# Fitting an antibody to a helix and a strand of acylphosphatase

How does a binder grip a surface where oily and charged groups lie side by side? This site on a bacterial acylphosphatase spans a helix and a neighbouring strand, mixing aliphatic side chains and a tryptophan with glutamine, glutamates and lysines. Burying nonpolar surface is generally favorable, but polar groups that lose their water need new partners.

Target sequence: MAIKKKTVKVSHRAHVFYAGRVQGVGFRYTAEKIALEIGLVGWVKNLPDNRVEIVCEGSAVQIQKFLEGIKTSFLGPYIKKVTCNWEKPIGQFKDFSVEFCC

Starting antibody Fv: VH: QVQLVQSGAEVKKPGASVKVSCKASGYTFTSYAMNWVRQATGQGLEWMGWILANTGSTGYAQKFQGRVTMTRNTSISTAYMELSSLRSEDTAVYYCARSLEEIIFGIIGYWGQGTTVTVSS VL: QSVLTQPPSVSAAPGQKVTISCSGSSSNFRYNLVSWYQQLPGTAPKLLIYDANKRPSGIPDRFSGSKSGTSATLGITGLQTGDEADYYCGTIELDDEPSLVFGGGTKLTVL

Folding the sequences together gives this model.
């Protein structure tokens, strides 16, 4: 069940960690909403160390819009640190989902 | 402390190529994009392109597409910009410029000292 | 291929305030991805302002930034002779690939 409108081709992958007051504030729901509106694929999940982890794939423009969208949303003030790595895309994602850590 | 140290000045003839290096230190080289920006004497800043240090993926300004090649060697934390088929209007100072944050391509946090490339007959 | 327009020059006396404008499109400024760079004579540019209004460590608070829909503004108060430099705004364009766009630059003369 894909709701993407603007994904043309996966050419980039970003692996992102958010630290701060990022759990229990609607982070994962908001990230999913933004990713689906842009057309990114991947996932978001909470980590046991109170961070939020995102893996996303899409174009460089899509990923940049996604990250800036989070930064400028109501989530922005809750974020103390962002760590991000660009990676070679794997191409295994079909949608963007909320994942649940064990 | 972030440092970007560029190779020395170059004098080239029209039709030649130049390759400028930019050695990075003080940060995790593979976590950031590197931009290249040039400036002719008395002129403004002109963006040439970016390279993602980890993946080697590039995006070039349309003006330079086909003449510019950006590469890197992650084992020595060094980025390169090669410009071919040089013309006199390519005479400029060339800067490497690291993005401020790990993913943002458009905000430059740190600049190299610049490399003067002179193209003359 | 957006264009960021700056006045070519501004001047003011020591101790005064000056502003430098940077005009673009609404899409240029939608994401707060506006930066300002200072280039002292004979040197590389230096980041002064990022995210439209934030200062990196080491930049005094007499430098400030703001934006509105189609423009951004750099403000400098308490002008010093050492502020005489070229000032560039910059942003990104997010069409096909991310690309960086600079304004044409503004020469500040401190009289």
């Amino acid at each position: 069940m894909a709701i993407k409108k603007k994904t043309v081709k996966v050419s980039h992958r970003a692996h992102v960690f958010y630290a701060g007051r990022v759990q229990g504030v609607g982070f994962r729901y908001t990230a999913e909403k933004i990713a689906l509106e842009i057309g990114l694929v991947g996932w978001v999940k909470n980590l046991p160390d109170n961070r939020v982890e995102i893996v996303c794939e899409g174009s460089a423009v899509q990923i940049q819009k996604f990250l800036e969208g989070i930064k400028t949303s109501f989530l922005g003030p809750y974020i103390k640190k962002v760590t991000c790595n660009w990676e070679k895309p794997i191409g295994q994602f079909k949608d963007f989902s909320v994942e649940f850590c064990c | 402390q972030v440092q970007l140290v560029q190779s020395g000045a170059e004098v080239k003839k029209p039709g030649a190529s130049v390759k400028v290096s930019c050695k990075a230190s003080g940060y995790t080289f593979t976590s950031y994009a590197m931009n290249w920006v040039r400036q002719a004497t008395g002129q403004g800043l002109e963006w040439m392109g970016w390279i993602l240090a980890n993946t080697g993926s590039t995006g070039y300004a349309q003006k330079f597409q086909g003449r510019v090649t950006m590469t890197r060697n992650t084992s020595i934390s060094t980025a390169y910009m090669e410009l071919s088929s040089l013309r006199s209007e390519d005479t400029a100072v060339y800067y490497c410029a690291r993005s401020l944050e790990e993913i943002i391509f458009g905000i430059i946090g740190y600049w190299g000292q610049g490399t003067t490339v002179t193209v003359s007959s | 291929q957006s264009v960021l327009t700056q006045p070519p020059s501004v001047s003011a006396a020591p101790g005064q305030k000056v502003t430098i404008s940077c005009s673009g499109s609404s899409s240029n400024f939608r994401y707060n991805l506006v930066s300002w760079y200072q280039q002292l004579p004979g040197t590389a540019p230096k980041l002064l302002i990022y995210d439209a209004n934030k200062r990196p460590s080491g930049i005094p608070d007499r430098f400030s930034g703001s934006k509105s829909g189609t423009s951004a503004t750099l403000g400098i108060t308490g002008l010093q002779t050492g502020d005489e430099a070229d000032y560039y705004c910059g942003t990104i364009e997010l069409d096909d690939e991310p690309s960086l766009v600079f304004g044409g630059g503004t020469k500040l003369t401190v009289l």

All structures and binding changes here are computed predictions, not laboratory measurements. Antibody residues carry H: for the heavy chain or L: for the light, and target residues have no prefix. Numbering runs sequentially along each chain, following no antibody scheme. Each candidate is made from the best design so far, called the template. Its mutations arrive together, so explanations of their individual roles are inferences.

## Candidate 1

With H:S31N, H:I104K and L:P98L, is predicted binding tightened or loosened? Seemingly neither, so the starting design remains the template.

H:Ile104 only grazes the helix, whereas lysine forms a salt bridge with Glu68 and rests against Lys71, close to a like charge. L:Leu98 keeps the proline's contacts with Ala60 and Val61 and adds Gln64, while H:Asn31 stays peripheral. Repulsion from Lys71 and lost heavy-chain packing on Trp86 and Ala60 may cancel the gains.

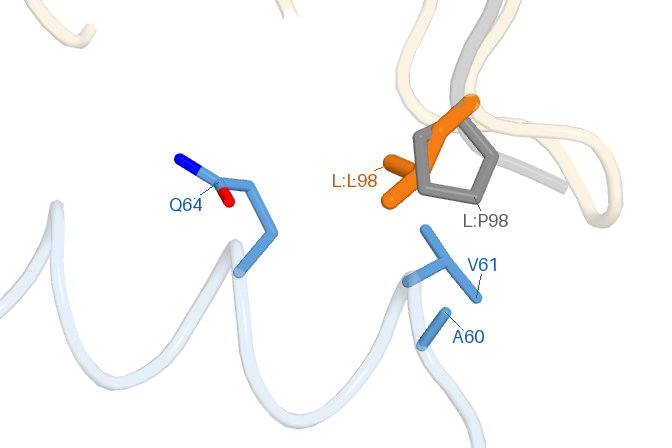
L:P98L is shown with the old side chain in gray, the new one in orange, and target residues Ala60, Val61 and Gln64 in blue. These views use one predicted model apiece and draw its polar contacts as dashes; the discussion ignores those that don't recur across predictions.

## Candidate 2

Is this binder improved by H:I104F and L:I92L? It appears so in the prediction, and both mutations enter the template.

The contacts do not explain the gain. H:Ile104 brushes Gln64, Glu68 and Lys71, and phenylalanine brushes only Gln64. L:Leu92 also makes less contact with Gln64 than the isoleucine it replaces.

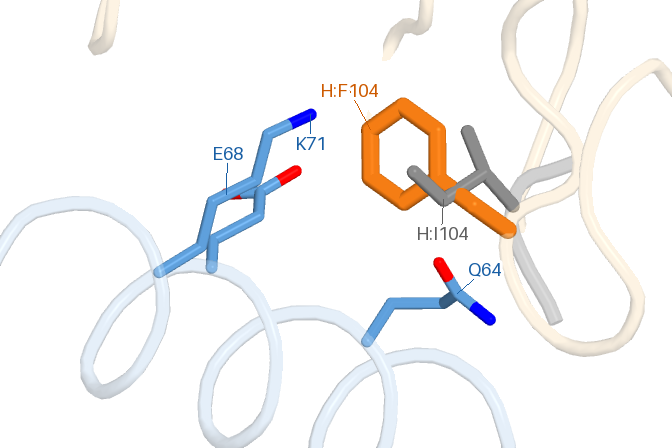
H:I104F is shown beside target residues Gln64, Glu68 and Lys71.

## Candidate 3

True or false: compared with the template, H:N54I, H:T55A and H:I103Y change predicted binding very little? False; it deteriorates sharply, and the template stays.

In the template, H:Asn54 hydrogen-bonds to the Trp86 backbone, H:Thr55 rests on Glu87, and H:Ile103 meets Leu67. The candidate cannot be placed reliably, so its contacts are unknown. An isoleucine side chain cannot supply that hydrogen bond, however, and tyrosine may be too bulky beside Leu67.

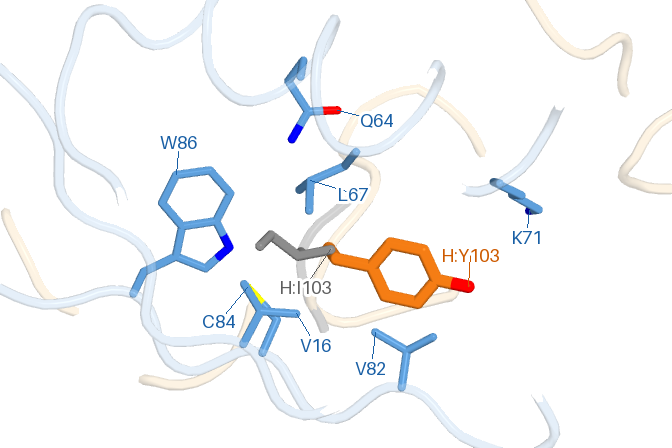
H:I103Y is shown among target residues including Leu67, Val82, Cys84 and Trp86.

## Candidate 4

Do H:L52G and L:L94I tighten or loosen modelled binding? They loosen it greatly, by the look of it, and neither is kept.

H:Leu52 lies against Trp86, and L:Leu94 against Gln64 and Lys65. No trustworthy arrangement emerges for their replacements. Glycine removes the side chain that covers the tryptophan, and isoleucine's earlier branch may fit the helix poorly.

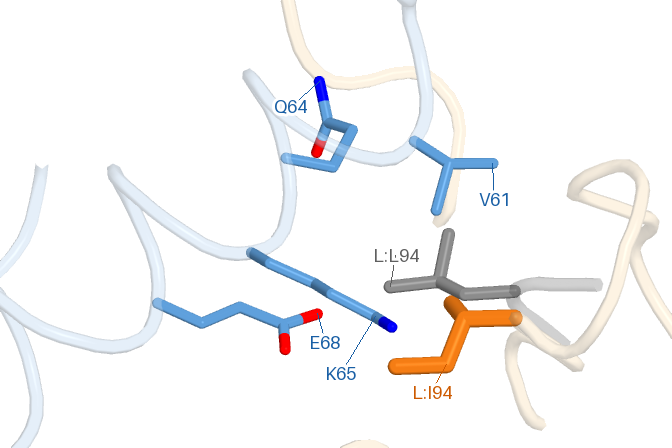
L:L94I is laid onto the template's pose near target residues Val61, Gln64, Lys65 and Glu68.

## Candidate 5

Do H:I103V and H:F105L improve the binder? It appears so; predicted binding strengthens, and this becomes the template.

H:Val103 retains the contact with Leu67 and adds Cys84. Where H:Phe105 skims Ala60 and Gln64, leucine settles against Gln64 and Trp86. Both new residues hydrogen-bond to Gln64 through their backbones, and H:Glu101 gains a salt bridge with Lys71. Smaller side chains plausibly let CDR-H3, the third heavy-chain binding loop, sit more snugly between helix and strand.

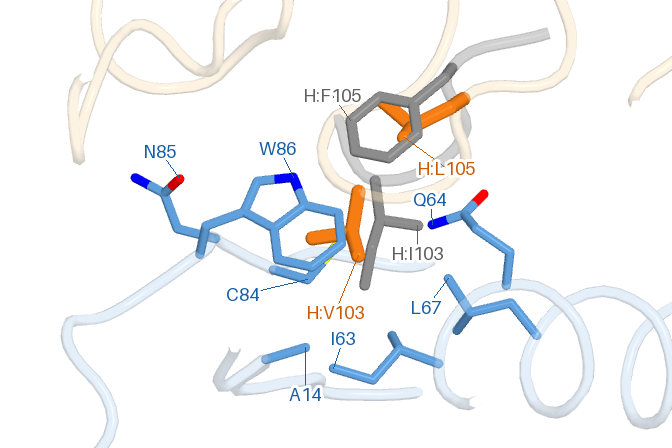
H:I103V and H:F105L are shown with target residues including Gln64, Leu67, Cys84 and Trp86.

## Candidate 6

Is it true that H:W50H, H:F104N and L:L94H leave computed binding much as it is? No; it becomes far worse, and all are discarded.

In the current template, H:Phe104 lies across Leu67, Glu68 and Lys71, L:Leu94 covers Gln64 and Lys65, and H:Trp50 just reaches His12 and Ala60. The candidate's placement is uncertain. Even charged side chains have nonpolar stems, which these more polar replacements may cover less well.

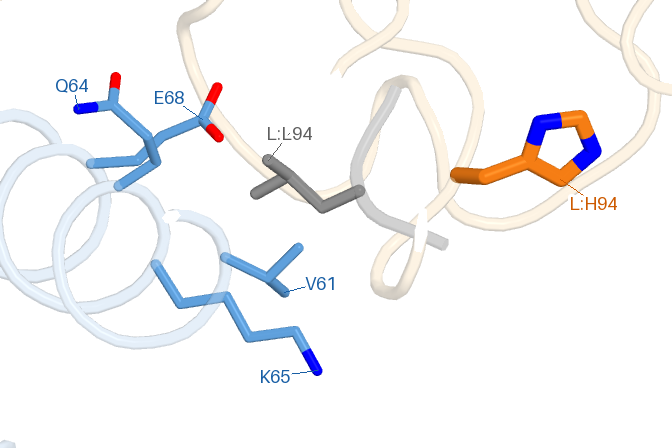
L:L94H is laid onto the template's pose beside target residues Val61, Gln64, Lys65 and Glu68.

## Candidate 7

With H:L52F and L:D96G, is binding expected to tighten or loosen? To loosen severely, so the template stands.

H:Leu52 contacts Trp86, while L:Asp96 hardly reaches Val61, and the candidate has no dependable pose to compare. Phenylalanine might crowd the tryptophan, or glycine might make its light-chain loop too flexible.

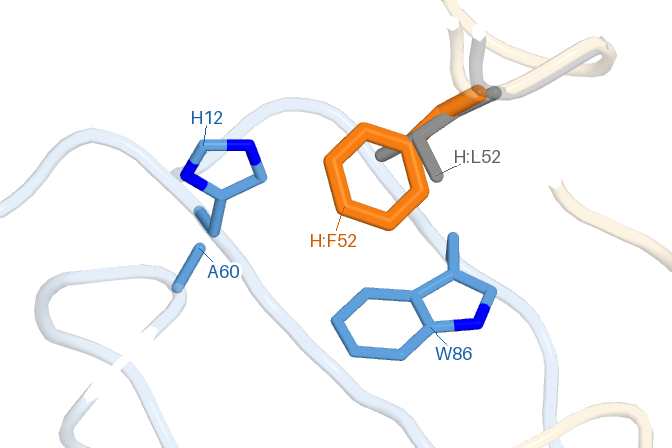
H:L52F is shown with target residues His12, Ala60 and Trp86.

## Candidate 8

Is the binder improved by L:L33Y, L:D51S and L:L94M? It appears not; predicted binding worsens greatly, and none carries forward.

L:Leu33 sits against Glu68, Lys71 and Thr72, whereas tyrosine merely skims the helix. Serine gives up the salt bridge from L:Asp51 to Lys71. L:Met94 preserves the contacts with Gln64 and Lys65 and adds Val61, so the losses around Lys71 seem the likelier cause.

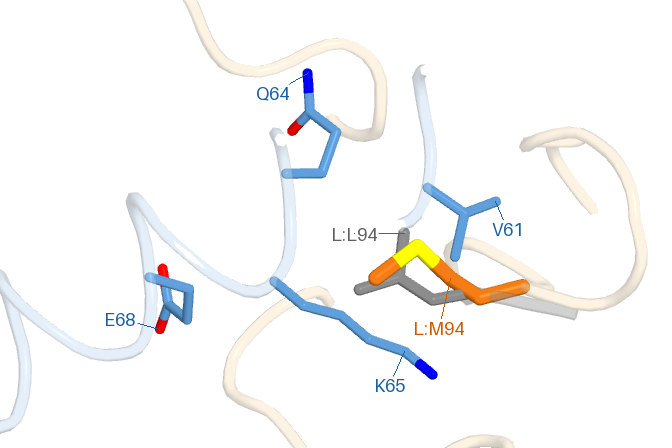
L:L94M is shown with target residues Val61, Gln64, Lys65 and Glu68.

## Candidate 9

True or false: H:E102Q, L:N32I and L:P98V make little difference to modelled binding? False; it improves, and all three join the template.

H:Gln102 keeps the glutamate's hydrogen bond to the Cys84 backbone, gives up packing on Thr83, and bonds to Trp86 through its own backbone. L:Ile32 rests on Glu68 and Thr72, where asparagine only grazes Glu68. L:Val98 meets the same residues as proline. The new bond and fuller helix coverage may outweigh the loss of the salt bridge between H:Glu101 and Lys71.

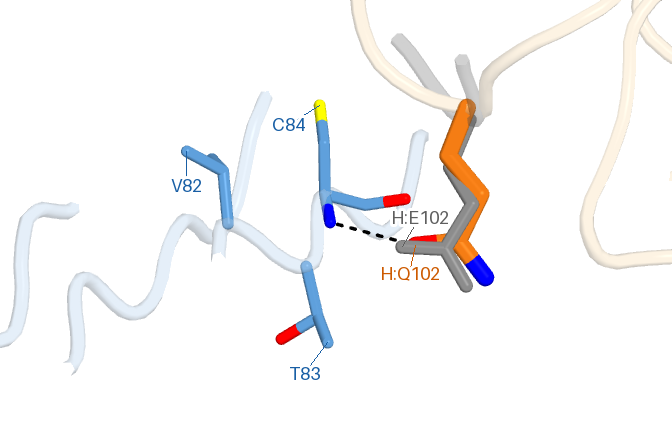
H:E102Q is shown beside target residues Val82, Thr83 and Cys84.

## Candidate 10

Do H:W50Y, L:I32R and L:L94E tighten or loosen predicted binding? They loosen it, by the look of it, and the template is unchanged.

H:Tyr50 has less contact with Ala60 than tryptophan does. L:Arg32 scarcely reaches Glu68 despite its opposite charge, and loses Thr72. L:Glu94 still lies on Gln64 and Lys65 but brings negative charge near Glu68. Thinner packing and repulsion could both contribute.

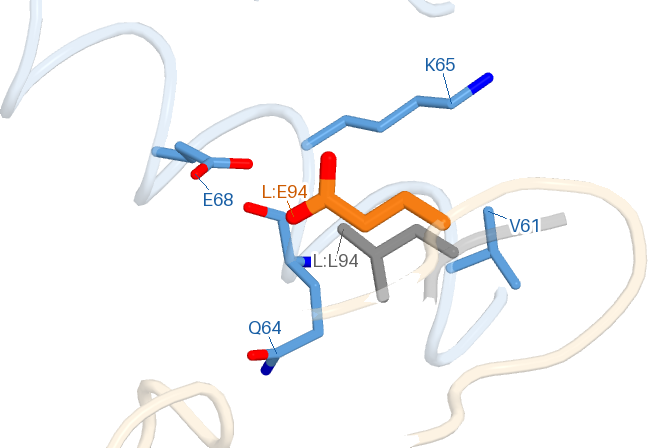
L:L94E is shown with target residues Val61, Gln64, Lys65 and Glu68.

## Candidate 11

Do L:I32N and L:V98Y make a better binder? Apparently not; computed binding worsens, and both are dropped.

L:Asn32 trades packing on Glu68 and Thr72 for a backbone hydrogen bond to Glu68, and nearby L:Arg30 loses its salt bridge to that glutamate. L:Tyr98 keeps Gln64 but leaves Ala60 and Val61, a small nonpolar patch that may suit a compact side chain better.

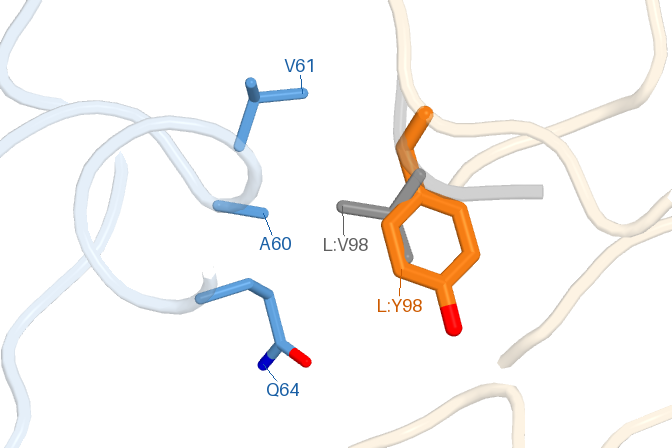
L:V98Y is shown with target residues Ala60, Val61 and Gln64.

## Candidate 12

True or false: H:L52I and H:A53P barely alter predicted binding? False; it deteriorates, and the template holds.

H:Ile52 still meets Trp86, and neither H:Ala53 nor its replacement touches the target steadily. H:Thr55, however, loses Glu87 and Lys88. The mutations may reshape this loop at a cost that new contacts, such as a hydrogen bond from H:Ser57 to His12, do not repay.

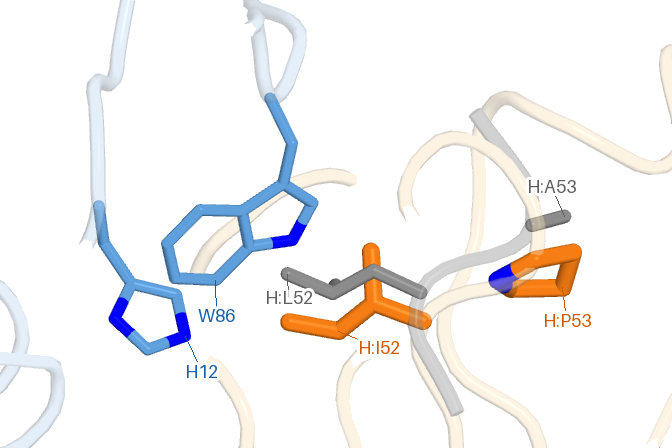
H:L52I and H:A53P are shown with target residues His12 and Trp86.

## Candidate 13

With H:V103L and L:I32N, is modelled binding tighter or looser? Looser, it seems, so neither is adopted.

H:Leu103 keeps Leu67 and the backbone bond to Gln64 but exchanges Val82 for Cys84. L:Asn32 again surrenders the isoleucine's packing, and the salt bridge from L:Arg30 to Glu68 again disappears. That repetition casts suspicion on the asparagine without clearing the leucine.

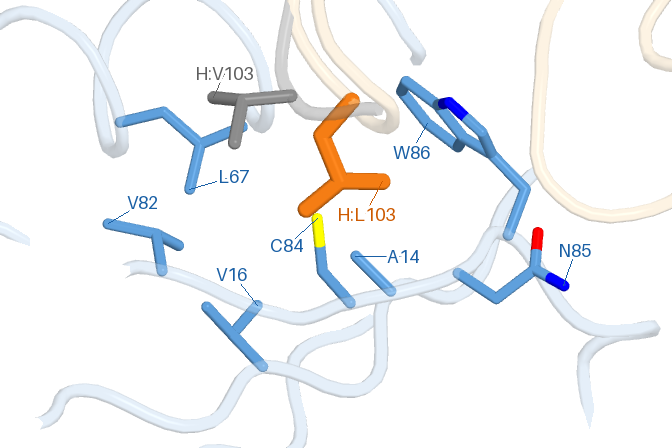
H:V103L is shown among target residues including Leu67, Val82 and Cys84.

## Candidate 14

Is the binder improved by H:L52I and H:V103I? It appears not; predicted binding weakens, and the template is retained.

H:Ile52 stays on Trp86, while H:Ile103 leaves Val82 and spreads over Cys84, Asn85 and Trp86. Elsewhere, H:Thr55 loses Lys88, and L:Leu33 takes over Glu68 and Thr72 from L:Ile32. Broader contact at one position may thus unsettle the fit at others.

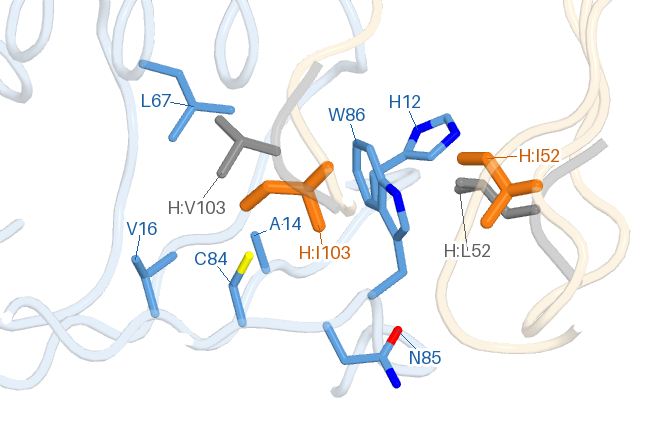
H:V103I and H:L52I are shown with target residues including Leu67, Cys84, Asn85 and Trp86.

## Candidate 15

True or false: H:A53P, H:T55I and L:R30G change computed binding very little? False; it deteriorates, and the mutations are set aside.

Glycine removes the packing and salt bridge between L:Arg30 and Glu68. H:Ile55 keeps Glu87 but loses Lys88, while H:Pro53, like alanine, has no lasting target contact. Either loss could matter, as could proline's constraint on the backbone.

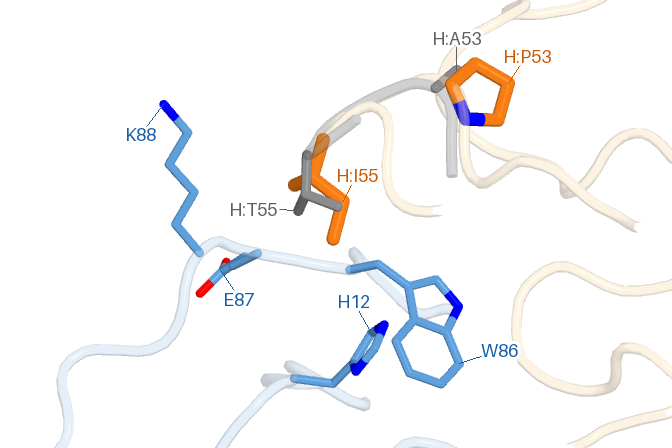
H:T55I and H:A53P are shown with target residues His12, Trp86, Glu87 and Lys88.

## What the predictions favor

Candidate 9 is the best design overall, with far better predicted binding than the start and a confidently modelled interface. It carries H:E102Q, H:I103V, H:I104F, H:F105L, L:N32I, L:I92L and L:P98V.

Final sequence: VH: QVQLVQSGAEVKKPGASVKVSCKASGYTFTSYAMNWVRQATGQGLEWMGWILANTGSTGYAQKFQGRVTMTRNTSISTAYMELSSLRSEDTAVYYCARSLEQVFLGIIGYWGQGTTVTVSS VL: QSVLTQPPSVSAAPGQKVTISCSGSSSNFRYILVSWYQQLPGTAPKLLIYDANKRPSGIPDRFSGSKSGTSATLGITGLQTGDEADYYCGTLELDDEVSLVFGGGTKLTVL

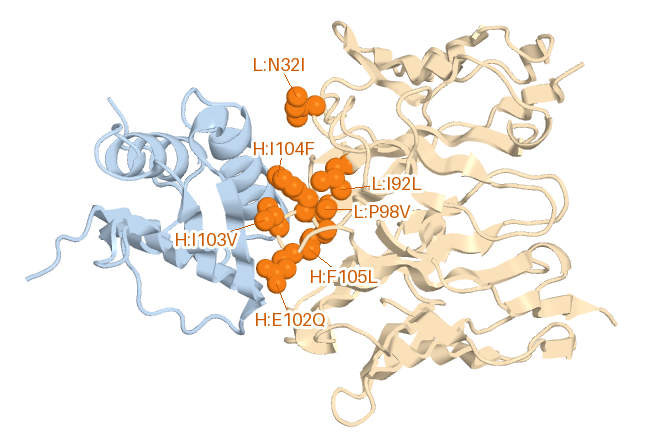
The final complex is shown with the target in pale blue, the binder in pale orange, and side chains that differ from the start as orange spheres.

Between helix and strand, the predictions favor modest aliphatic side chains and backbone hydrogen bonds. H:Val103 meets Leu67 and Val82, H:Leu105 meets Trp86, and both backbones bond to Gln64. Along the strand, they favor amides at H:Gln102 and H:Asn54 to engage the backbone of Cys84 and Trp86, with H:Leu52 covering the tryptophan and H:Thr55 against Glu87 and Lys88.

Along the helix, they favor nonpolar cover from H:Trp50, H:Phe104, L:Ile32, L:Leu33, L:Leu94 and L:Val98, with L:Arg30 pairing with Glu68 and L:Asp51 with Lys71. An extra salt bridge is no guarantee, since the one from H:Glu101 to Lys71 returns in several weaker candidates.

Although no mutation is tested alone, the predictions argue against enlarging H:Val103, replacing H:Leu52 or L:Leu94 even with similar residues, making the helix-covering side chains polar, or removing the light-chain charges that meet Glu68 and Lys71.